Binder design against a winged helix-turn-helix transcriptional regulator from Luteolibacter

Target sequence, possibly one domain of the protein: MSGTKTRLRAGLKEQGKALAGARKPLALGHPVRWALIREVAFHGPLPVKELAQRLGVDRPALSSHLPQLLECGIVAVFPDPGGDARRRCIGLSESATCHQNGHGLEVDFGELVVRFGEKGE

Starting minibinder sequence: RKIRYYELEFPLPKLRVTIIIAEKHIYKLGKIVLKVVEFIKNNIDEIVDLFEDDDDDDELDLPISISDENNEDIYIFKKNKYLEFYLQ

Computed backbone of the complex, before any changes:
């Protein structure tokens, strides 16, 4: 047996542990939370009221989703660029990188890359 | 006509794992990740054997499927040192 097989087995075990511990997929596992990420990735930071309007949900419902996204580092709170210090804007974590390409919108968190796309039936 | 799909890529140094999921299944995402983990754990030797062949003439591996309790199949494709888990 080659050392390649032993290294691949070890790598698969390491991969399984990393996937089992991943918190971001759990936070993204809701249609509202997923749609929120798409909106702020495409548009940049947005006030909570505006996000609720864009997503078609009421403000308390949107606000109930924010803690999970904040705790795992998917989103962050930003000051209102219009200067109102009392308004909160929600945007992607500062560690995230956004790209648009031929495959759609891509958000790179480092340990996870999320892509939004469409396919024919 | 068009179905939104979300792709989650885990670019780990040993093996890239990609989960491709249709929008309608998004709130199953946590369960799907756990099923992927369980699949890797329970089939580690079979997966190692899939990557043992250095000949890339295996053009497209036939999908291997696993089903959840809702009878939704997760199709598994082997790529050059990548596994793709696809839920349509």
């Amino acid at each position: 047996m080659s050392g390649t097989k032993t290294r691949l087995r070890a790598g698969l075990k390491e991969q399984g542990k990393a996937l089992a511990g991943a918190r971001k997929p759990l936070a993204l596992g809701h249609p509202v939370r997923w749609a929120l990420i798409r909106e702020v990735a495409f548009h940049g930071p947005l006030p909570v009221k505006e996000l609720a309007q864009r997503l078609g949900v009421d403000r308390p419902a949107l606000s109930s989703h924010l803690p999970q996204l904040l705790e795992c580092g998917i989103v962050a709170v930003f000051p209102d660029p219009g200067g109102d210090a009392r308004r909160r804007c929600i945007g992607l974590s500062e560690s995230a990188t956004c790209h648009q390409n031929g495959h759609g919108l891509e958000v790179d968190f480092g340990e996870l890359v999320v892509r939004f796309g469409e396919k024919g039936e | 006509r068009k179905i939104r799909y979300y792709e989650l890529e885990f670019p780990l140094p040993k093996l890239r794992v990609t989960i491709i999921i249709a929008e309608k299944h998004i709130y199953k995402l946590g369960k799907i990740v756990l099923k992927v983990v369980e699949f890797i754990k329970n089939n580690i030797d079979e997966i190692v054997d899939l990557f043992e062949d250095d000949d890339d003439d295996d053009e497209l591996d036939l999908p291997i499927s696993i089903s959840d309790e809702n009878n939704e199949d997760i199709y598994i494709f082997k790529k050059n040192k990548y596994l793709e888990f696809y839920l349509q």

All structures and changes in binding described here come from computation, not from measurement.

1. What does I3Y do in the binder's first strand? Result: The mutation is predicted to be tolerated, ranking about level with the starting design. Both residues make a backbone hydrogen bond with target Lys119, while packing moves from target Glu121 to Lys119. The backbone pairing may matter more here than the side chain. The starting design remains the template, meaning the best design so far, from which each variant is made.

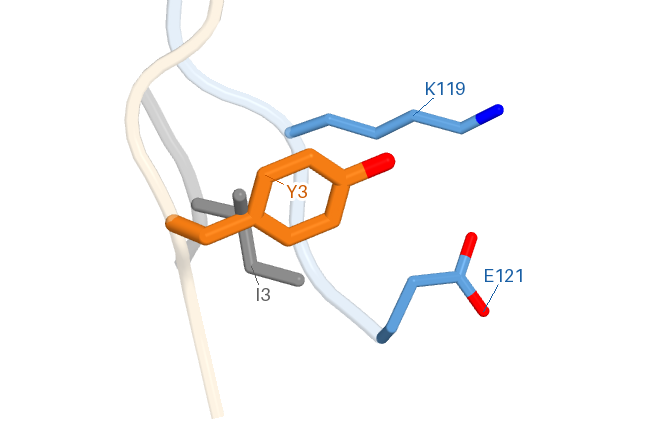
I3Y beside target Lys119 and Glu121, with the old side chain gray, the new one orange and target residues blue. Each close-up shows one of several predicted models, with close polar atoms joined by dashes; the text goes by what most predictions agree on, which may be fewer bonds.

2. How does L29K, in the binder's first helix, fare? Result: It brings a large predicted loss. Binder Leu29 rests against target Pro25, Leu28 and Gly29, whereas the lysine variant cannot be placed reliably on the target. A likely reason is the cost of putting a charge against this nonpolar patch.

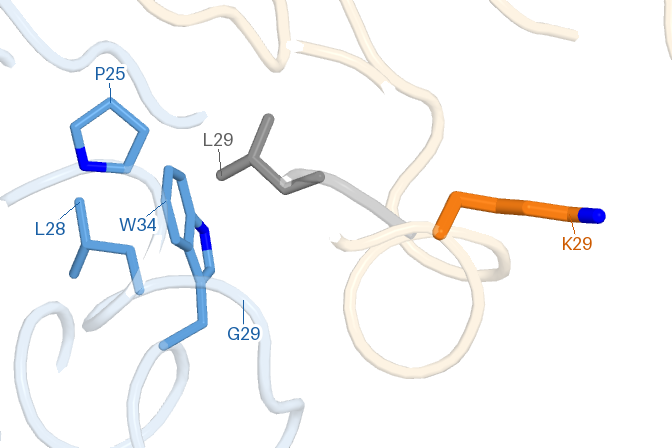
L29K overlaid on the template's pose, with target Pro25, Leu28, Gly29 and Trp34.

3. What about an aromatic ring at the same position, L29Y? Result: The variant ranks lower. Tyrosine keeps the contact with target Gly29 and reaches Trp34, but gives up Pro25 and Leu28. Binder Leu8 also leaves target Pro25, while binder Pro11 gains target Val113. Leucine seems to fit this patch more closely than the larger ring does.

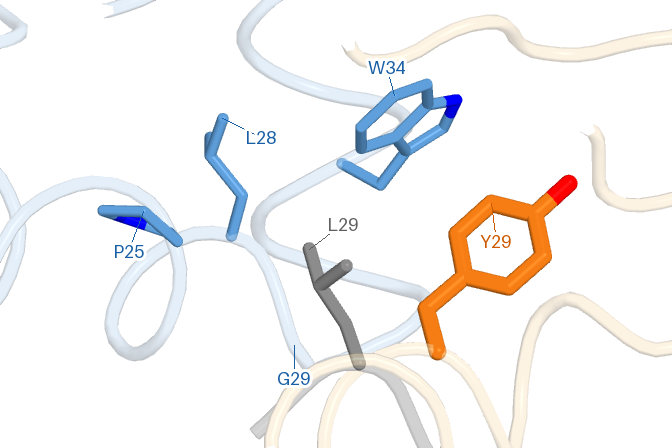
L29Y with target Pro25, Leu28, Gly29 and Trp34.

4. What follows from Y5E in the binder's first strand? Result: It is predicted to diminish binding. Binder Tyr5 pairs its backbone with target Gly117 and lies against Lys119. Glutamate could in principle attract that lysine, but the variant has no dependable modelled position, suggesting that a negative charge does not replace what the ring provides.

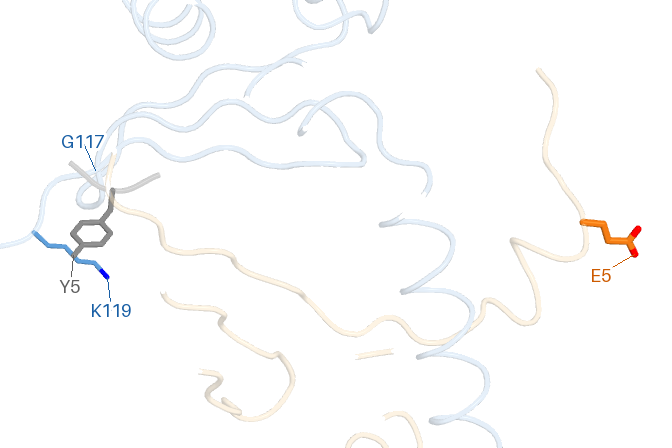
Y5E overlaid on the template's pose, with target Gly117 and Lys119.

5. How does the binder respond to I40N in its first helix? Result: The mutation is predicted to be highly damaging. Binder Ile40 only grazes target Leu12 and Leu19, yet with asparagine the arrangement of the complex becomes uncertain. Such light contacts hardly explain the loss. Isoleucine may instead support the binder's own nonpolar packing beside the interface.

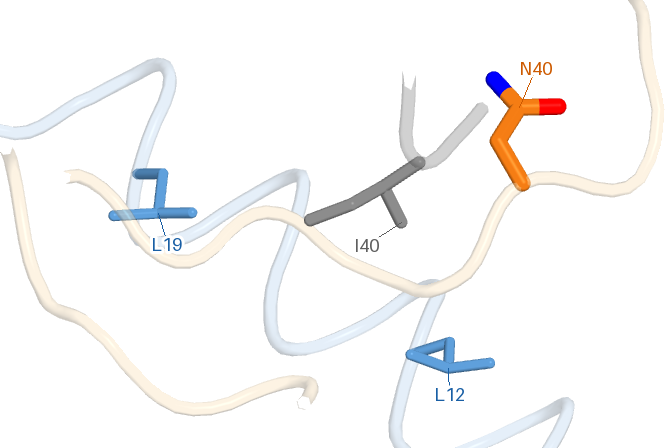
I40N overlaid on the template's pose, with target Leu12 and Leu19.

6. What happens when Y5A trims binder Tyr5 to a methyl group? Result: The variant ranks far lower. Alanine could still offer a backbone hydrogen bond to target Gly117, but has little to lay against Lys119, and no reliable complex emerges. It also favors strands less than tyrosine does, which may add to the cost.

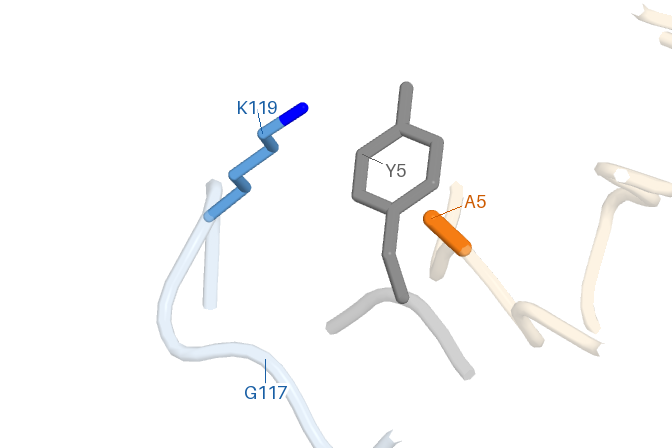
Y5A with target Gly117 and Lys119.

7. What is the effect of G30K in the binder's first helix? Result: It is predicted to boost binding. Binder Gly30 only brushes target Leu26, whereas lysine packs against it and hydrogen-bonds to the backbone of target Ala20 and Ala22. Its long hydrocarbon stem and amino tip appear to suit a site with both nonpolar surface and backbone oxygens. Binder Pro11, Pro13 and Leu34 also gain contacts, although Leu8 loses target Pro25. G30K is carried forward in the template.

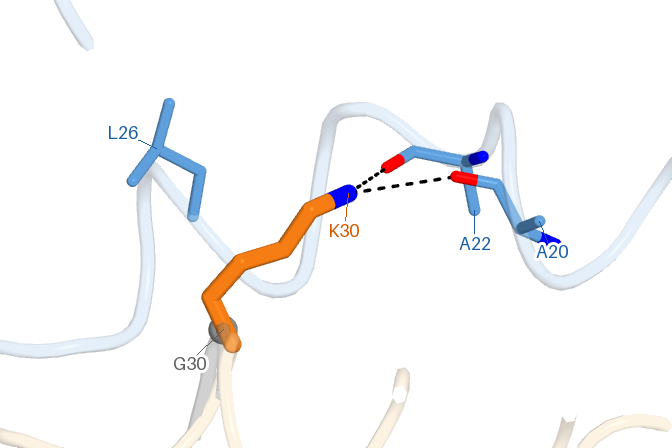
G30K with target Ala20, Ala22 and Leu26.

8. Farther along that helix, what does I44D do? Result: The predicted loss is large. Binder Ile44 sits against target Arg9, Leu12 and Lys13. Aspartate holds no consistent contact with the target, and the binder shifts. Despite the two positive residues, this site seems to call for nonpolar packing against the leucine and the stems of its charged neighbors.

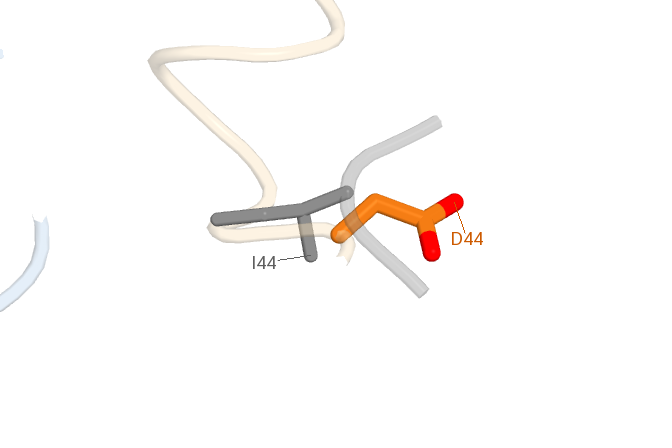
I44D, with the earlier binder overlaid on the variant's pose and no target residue near enough to draw.

9. What comes of reversing a charge on the same helix with K41E? Result: The mutation is predicted to be advantageous. Neither residue has a lasting contact with the target. Elsewhere, binder Lys14 gains target Leu8 and binder Ile26 loses target Gly29. These contacts do not clearly explain the gain, though a more negative helix might suit the target's positively charged N-terminal region. K41E joins G30K in the template.

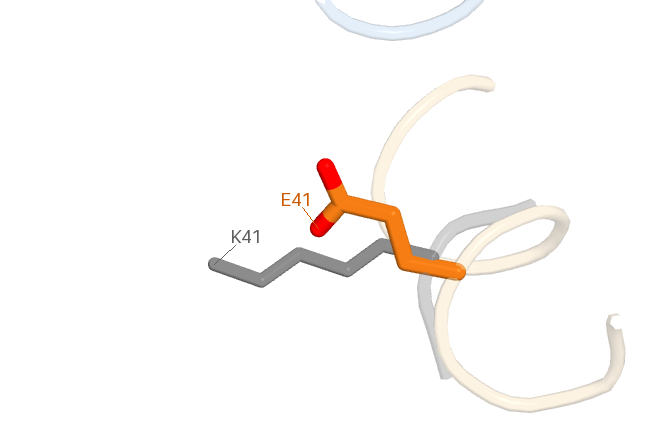
K41E, with no target residue close enough to be shown.

10. How does D45Y, also in the first helix, compare with the template? Result: It ranks much lower. Binder Asp45 forms a salt bridge with target Arg9, while tyrosine finds no stable partner. The binder moves, and among other changes its Phe10 leaves target Leu19. The charge pair probably helps to position this end of the helix.

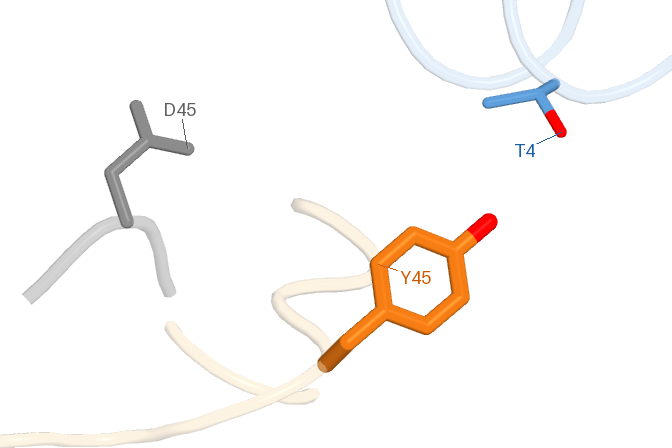
D45Y near target Thr4, with the earlier binder overlaid on the variant's pose.

11. What does a small polar residue do in the first strand, as in Y5S? Result: It is predicted to diminish binding sharply. In this template, the listed role of binder Tyr5 is limited to a backbone hydrogen bond with target Gly117. Serine loses that bond, and the binder changes position. With alanine and serine both very costly and glutamate less so, a large, strand-favoring side chain may be what keeps this backbone aligned.

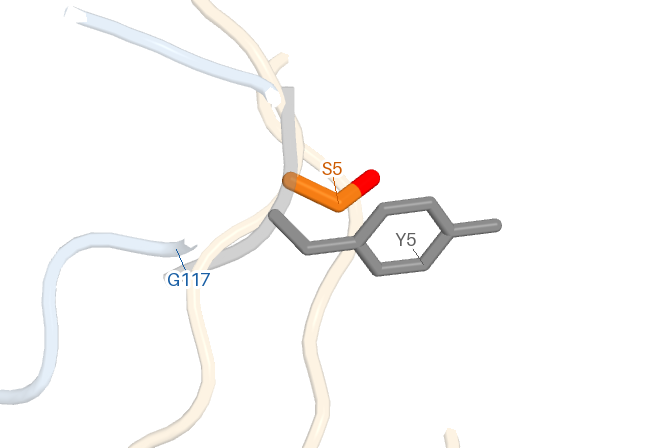
Y5S with target Gly117.

12. What happens with L8F, farther along the binder's first strand? Result: A large loss is predicted. Binder Leu8 touches both Trp34 and Leu112 of the target, but phenylalanine retains only Trp34. The backbone bonds from binder Ile3 and Tyr5 to target Lys119 and Gly117 also disappear. The rigid ring may be too bulky to fit without disturbing the strand pairing.

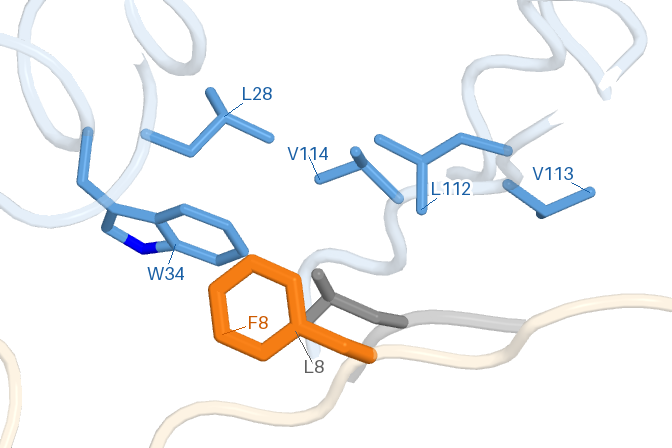
L8F with target Leu28, Trp34, Leu112, Val113 and Val114.

13. How does R4L, in the same strand, affect the design? Result: It is predicted to be severely damaging. Binder Arg4 lies near target Arg38, a potentially repulsive pairing. Leucine removes that charge and meets target Glu118, while binder Lys2 loses its own contact with Glu118. The contacts leave the size of the loss unexplained, and removing an apparent repulsion evidently need not help.

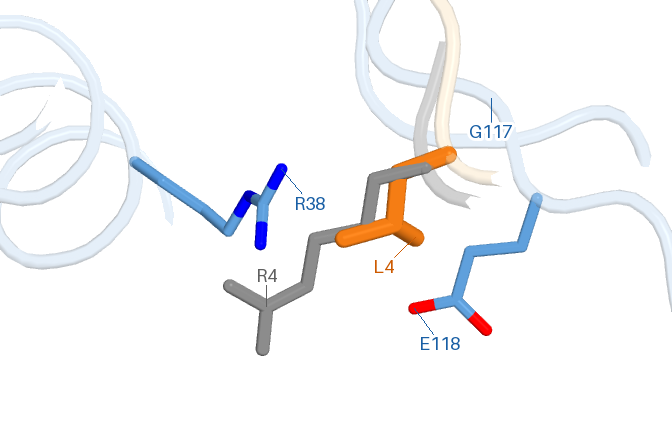
R4L with target Arg38, Gly117 and Glu118.

14. What if binder Leu8 becomes a flexible methionine, L8M? Result: The variant ranks lower. Methionine preserves the contacts with target Trp34 and Leu112, yet binder Ile3 and Tyr5 again lose their backbone bonds to the target. Flexibility may make it less disruptive than phenylalanine, but leucine's compact, branched shape appears to seat the strand better.

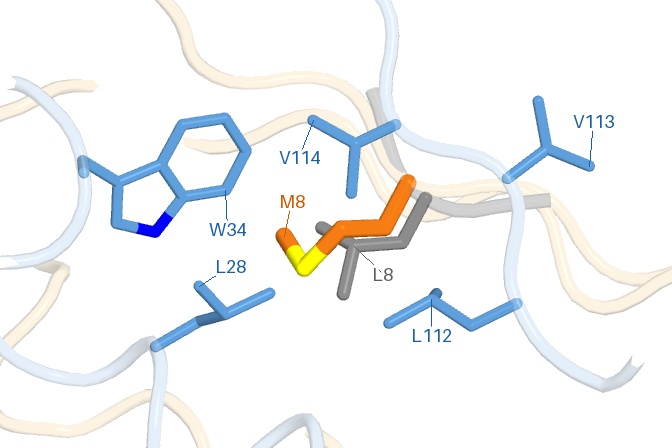
L8M with target Leu28, Trp34, Leu112, Val113 and Val114.

15. What does V48Y do near the end of the binder's first helix? Result: It gives a large predicted loss. Binder Val48 nestles among Lys5, Leu8 and Arg9 on a target helix, and the tyrosine variant has no trustworthy placement. There is probably too little room between the helices for an aromatic ring.

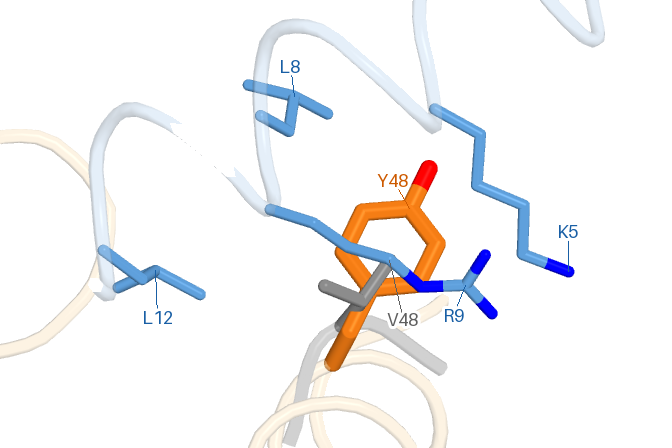
V48Y with target Lys5, Leu8, Arg9 and Leu12.

16. How does N71G, in the binder's fourth strand, turn out? Result: It brings a predicted gain. Neither asparagine nor glycine engages the target consistently, and the one new contact is between binder Val33 and target Pro25. An indirect adjustment of the fold is possible, but the contacts do not establish a cause. The template now carries N71G alongside G30K and K41E.

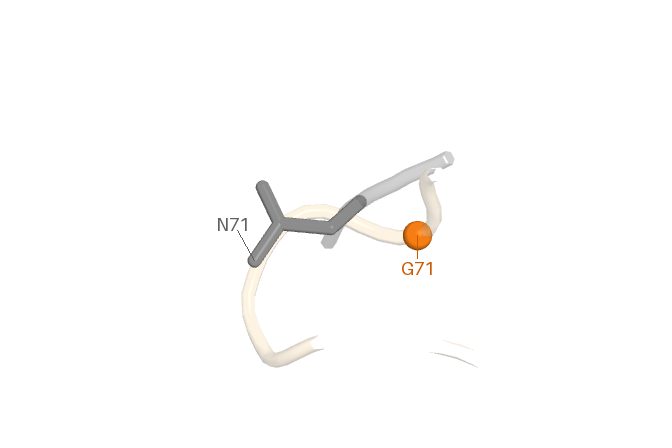
N71G, with no target residue near enough to appear.

17. What is the effect of I26Y in the loop before the binder's first helix? Result: The variant ranks far lower. Binder Ile26 contacts target His30, Pro31 and Trp34, and tyrosine keeps only the first two. Neighboring binder Tyr27 also loses target His30 and Pro31, and binder Tyr6 loses target Phe116. The larger residue seems to displace its neighbors from a closely fitted patch.

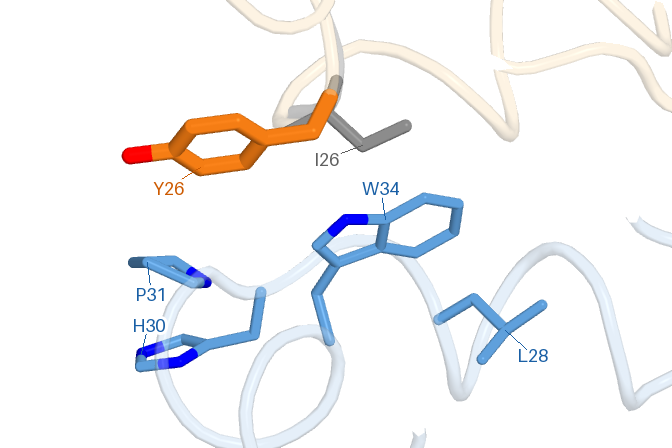
I26Y with target Leu28, His30, Pro31 and Trp34.

18. What follows when L8Y puts a hydroxyl-bearing ring in the first strand? Result: It is predicted to diminish binding greatly. Tyrosine keeps target Leu112 but trades Trp34 for Leu19 and Gln15, forming a hydrogen bond with the latter. Meanwhile binder Arg1, Ile3 and Tyr5 lose their backbone bonds to the target. As with phenylalanine and methionine, disrupted strand pairing plausibly outweighs any new contacts.

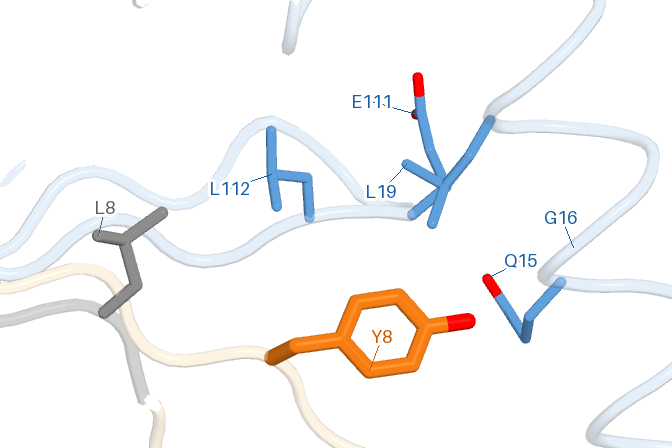
L8Y with target Gln15, Gly16, Leu19, Glu111 and Leu112, the earlier binder overlaid on the variant's pose.

19. What does Y27A do in the loop before the binder's first helix? Result: It is predicted to be very damaging. Binder Tyr27 lies against target His30 and Pro31, whereas alanine merely skims Gly29. Binder Arg1, Ile3 and Tyr5 also lose their backbone bonds to the target, suggesting that the loop's packing helps to hold the strand in place.

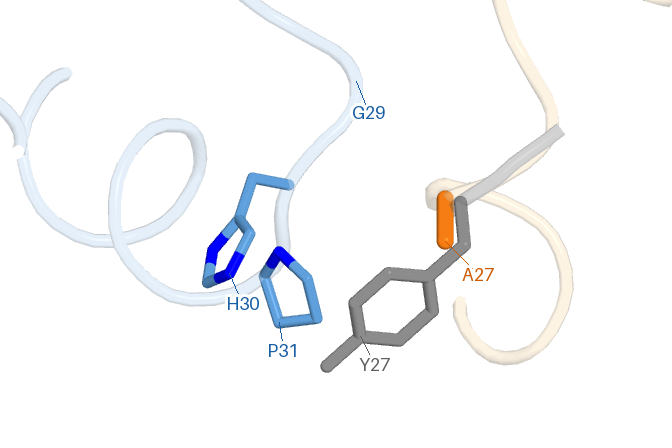
Y27A with target Gly29, His30 and Pro31.

The best design overall combines G30K, K41E and N71G. It ranks far higher than the starting design, and its interface is predicted with confidence.

Final binder sequence: RKIRYYELEFPLPKLRVTIIIAEKHIYKLKKIVLKVVEFIENNIDEIVDLFEDDDDDDELDLPISISDENGEDIYIFKKNKYLEFYLQ

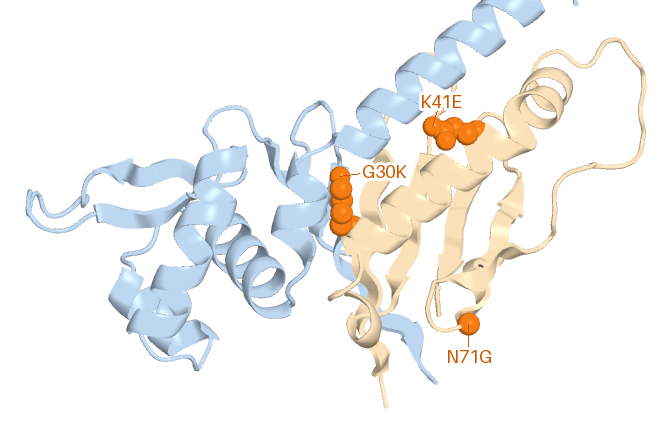
The whole final complex, with the target pale blue, the binder pale orange and side chains that differ from the start as orange spheres.

The predictions favor a binder whose first strand pairs with the target's backbone from Val113 to Glu121, using binder residues 1, 3, 5, 7 and 9. Binder Glu7 and Glu9 add salt bridges to target Arg115, although neither was varied. Position 3 accepts isoleucine or tyrosine. Among the residues tried, position 4 prefers arginine, position 5 a large aromatic tyrosine, and position 8 a leucine that spans target Trp34 and Leu112.

In the binder's loop, the predictions favor branched Ile26 and aromatic Tyr27 against target His30 and Pro31. Along its helix they favor aliphatic side chains at positions 29, 40, 44 and 48, a lysine at 30 that reaches the target's backbone, and an aspartate at 45 opposite target Arg9. Binder Glu41 and Gly71 are also favored, without steady target contacts of their own.

The changes to avoid, on these predictions, are charged or polar replacements at binder positions 29, 40 and 44, aromatic rings at 8, 26, 29, 45 and 48, and small residues at 5 and 27. A new local contact is best judged against the whole interface, since several lower-ranking variants gain one while losing backbone pairing elsewhere.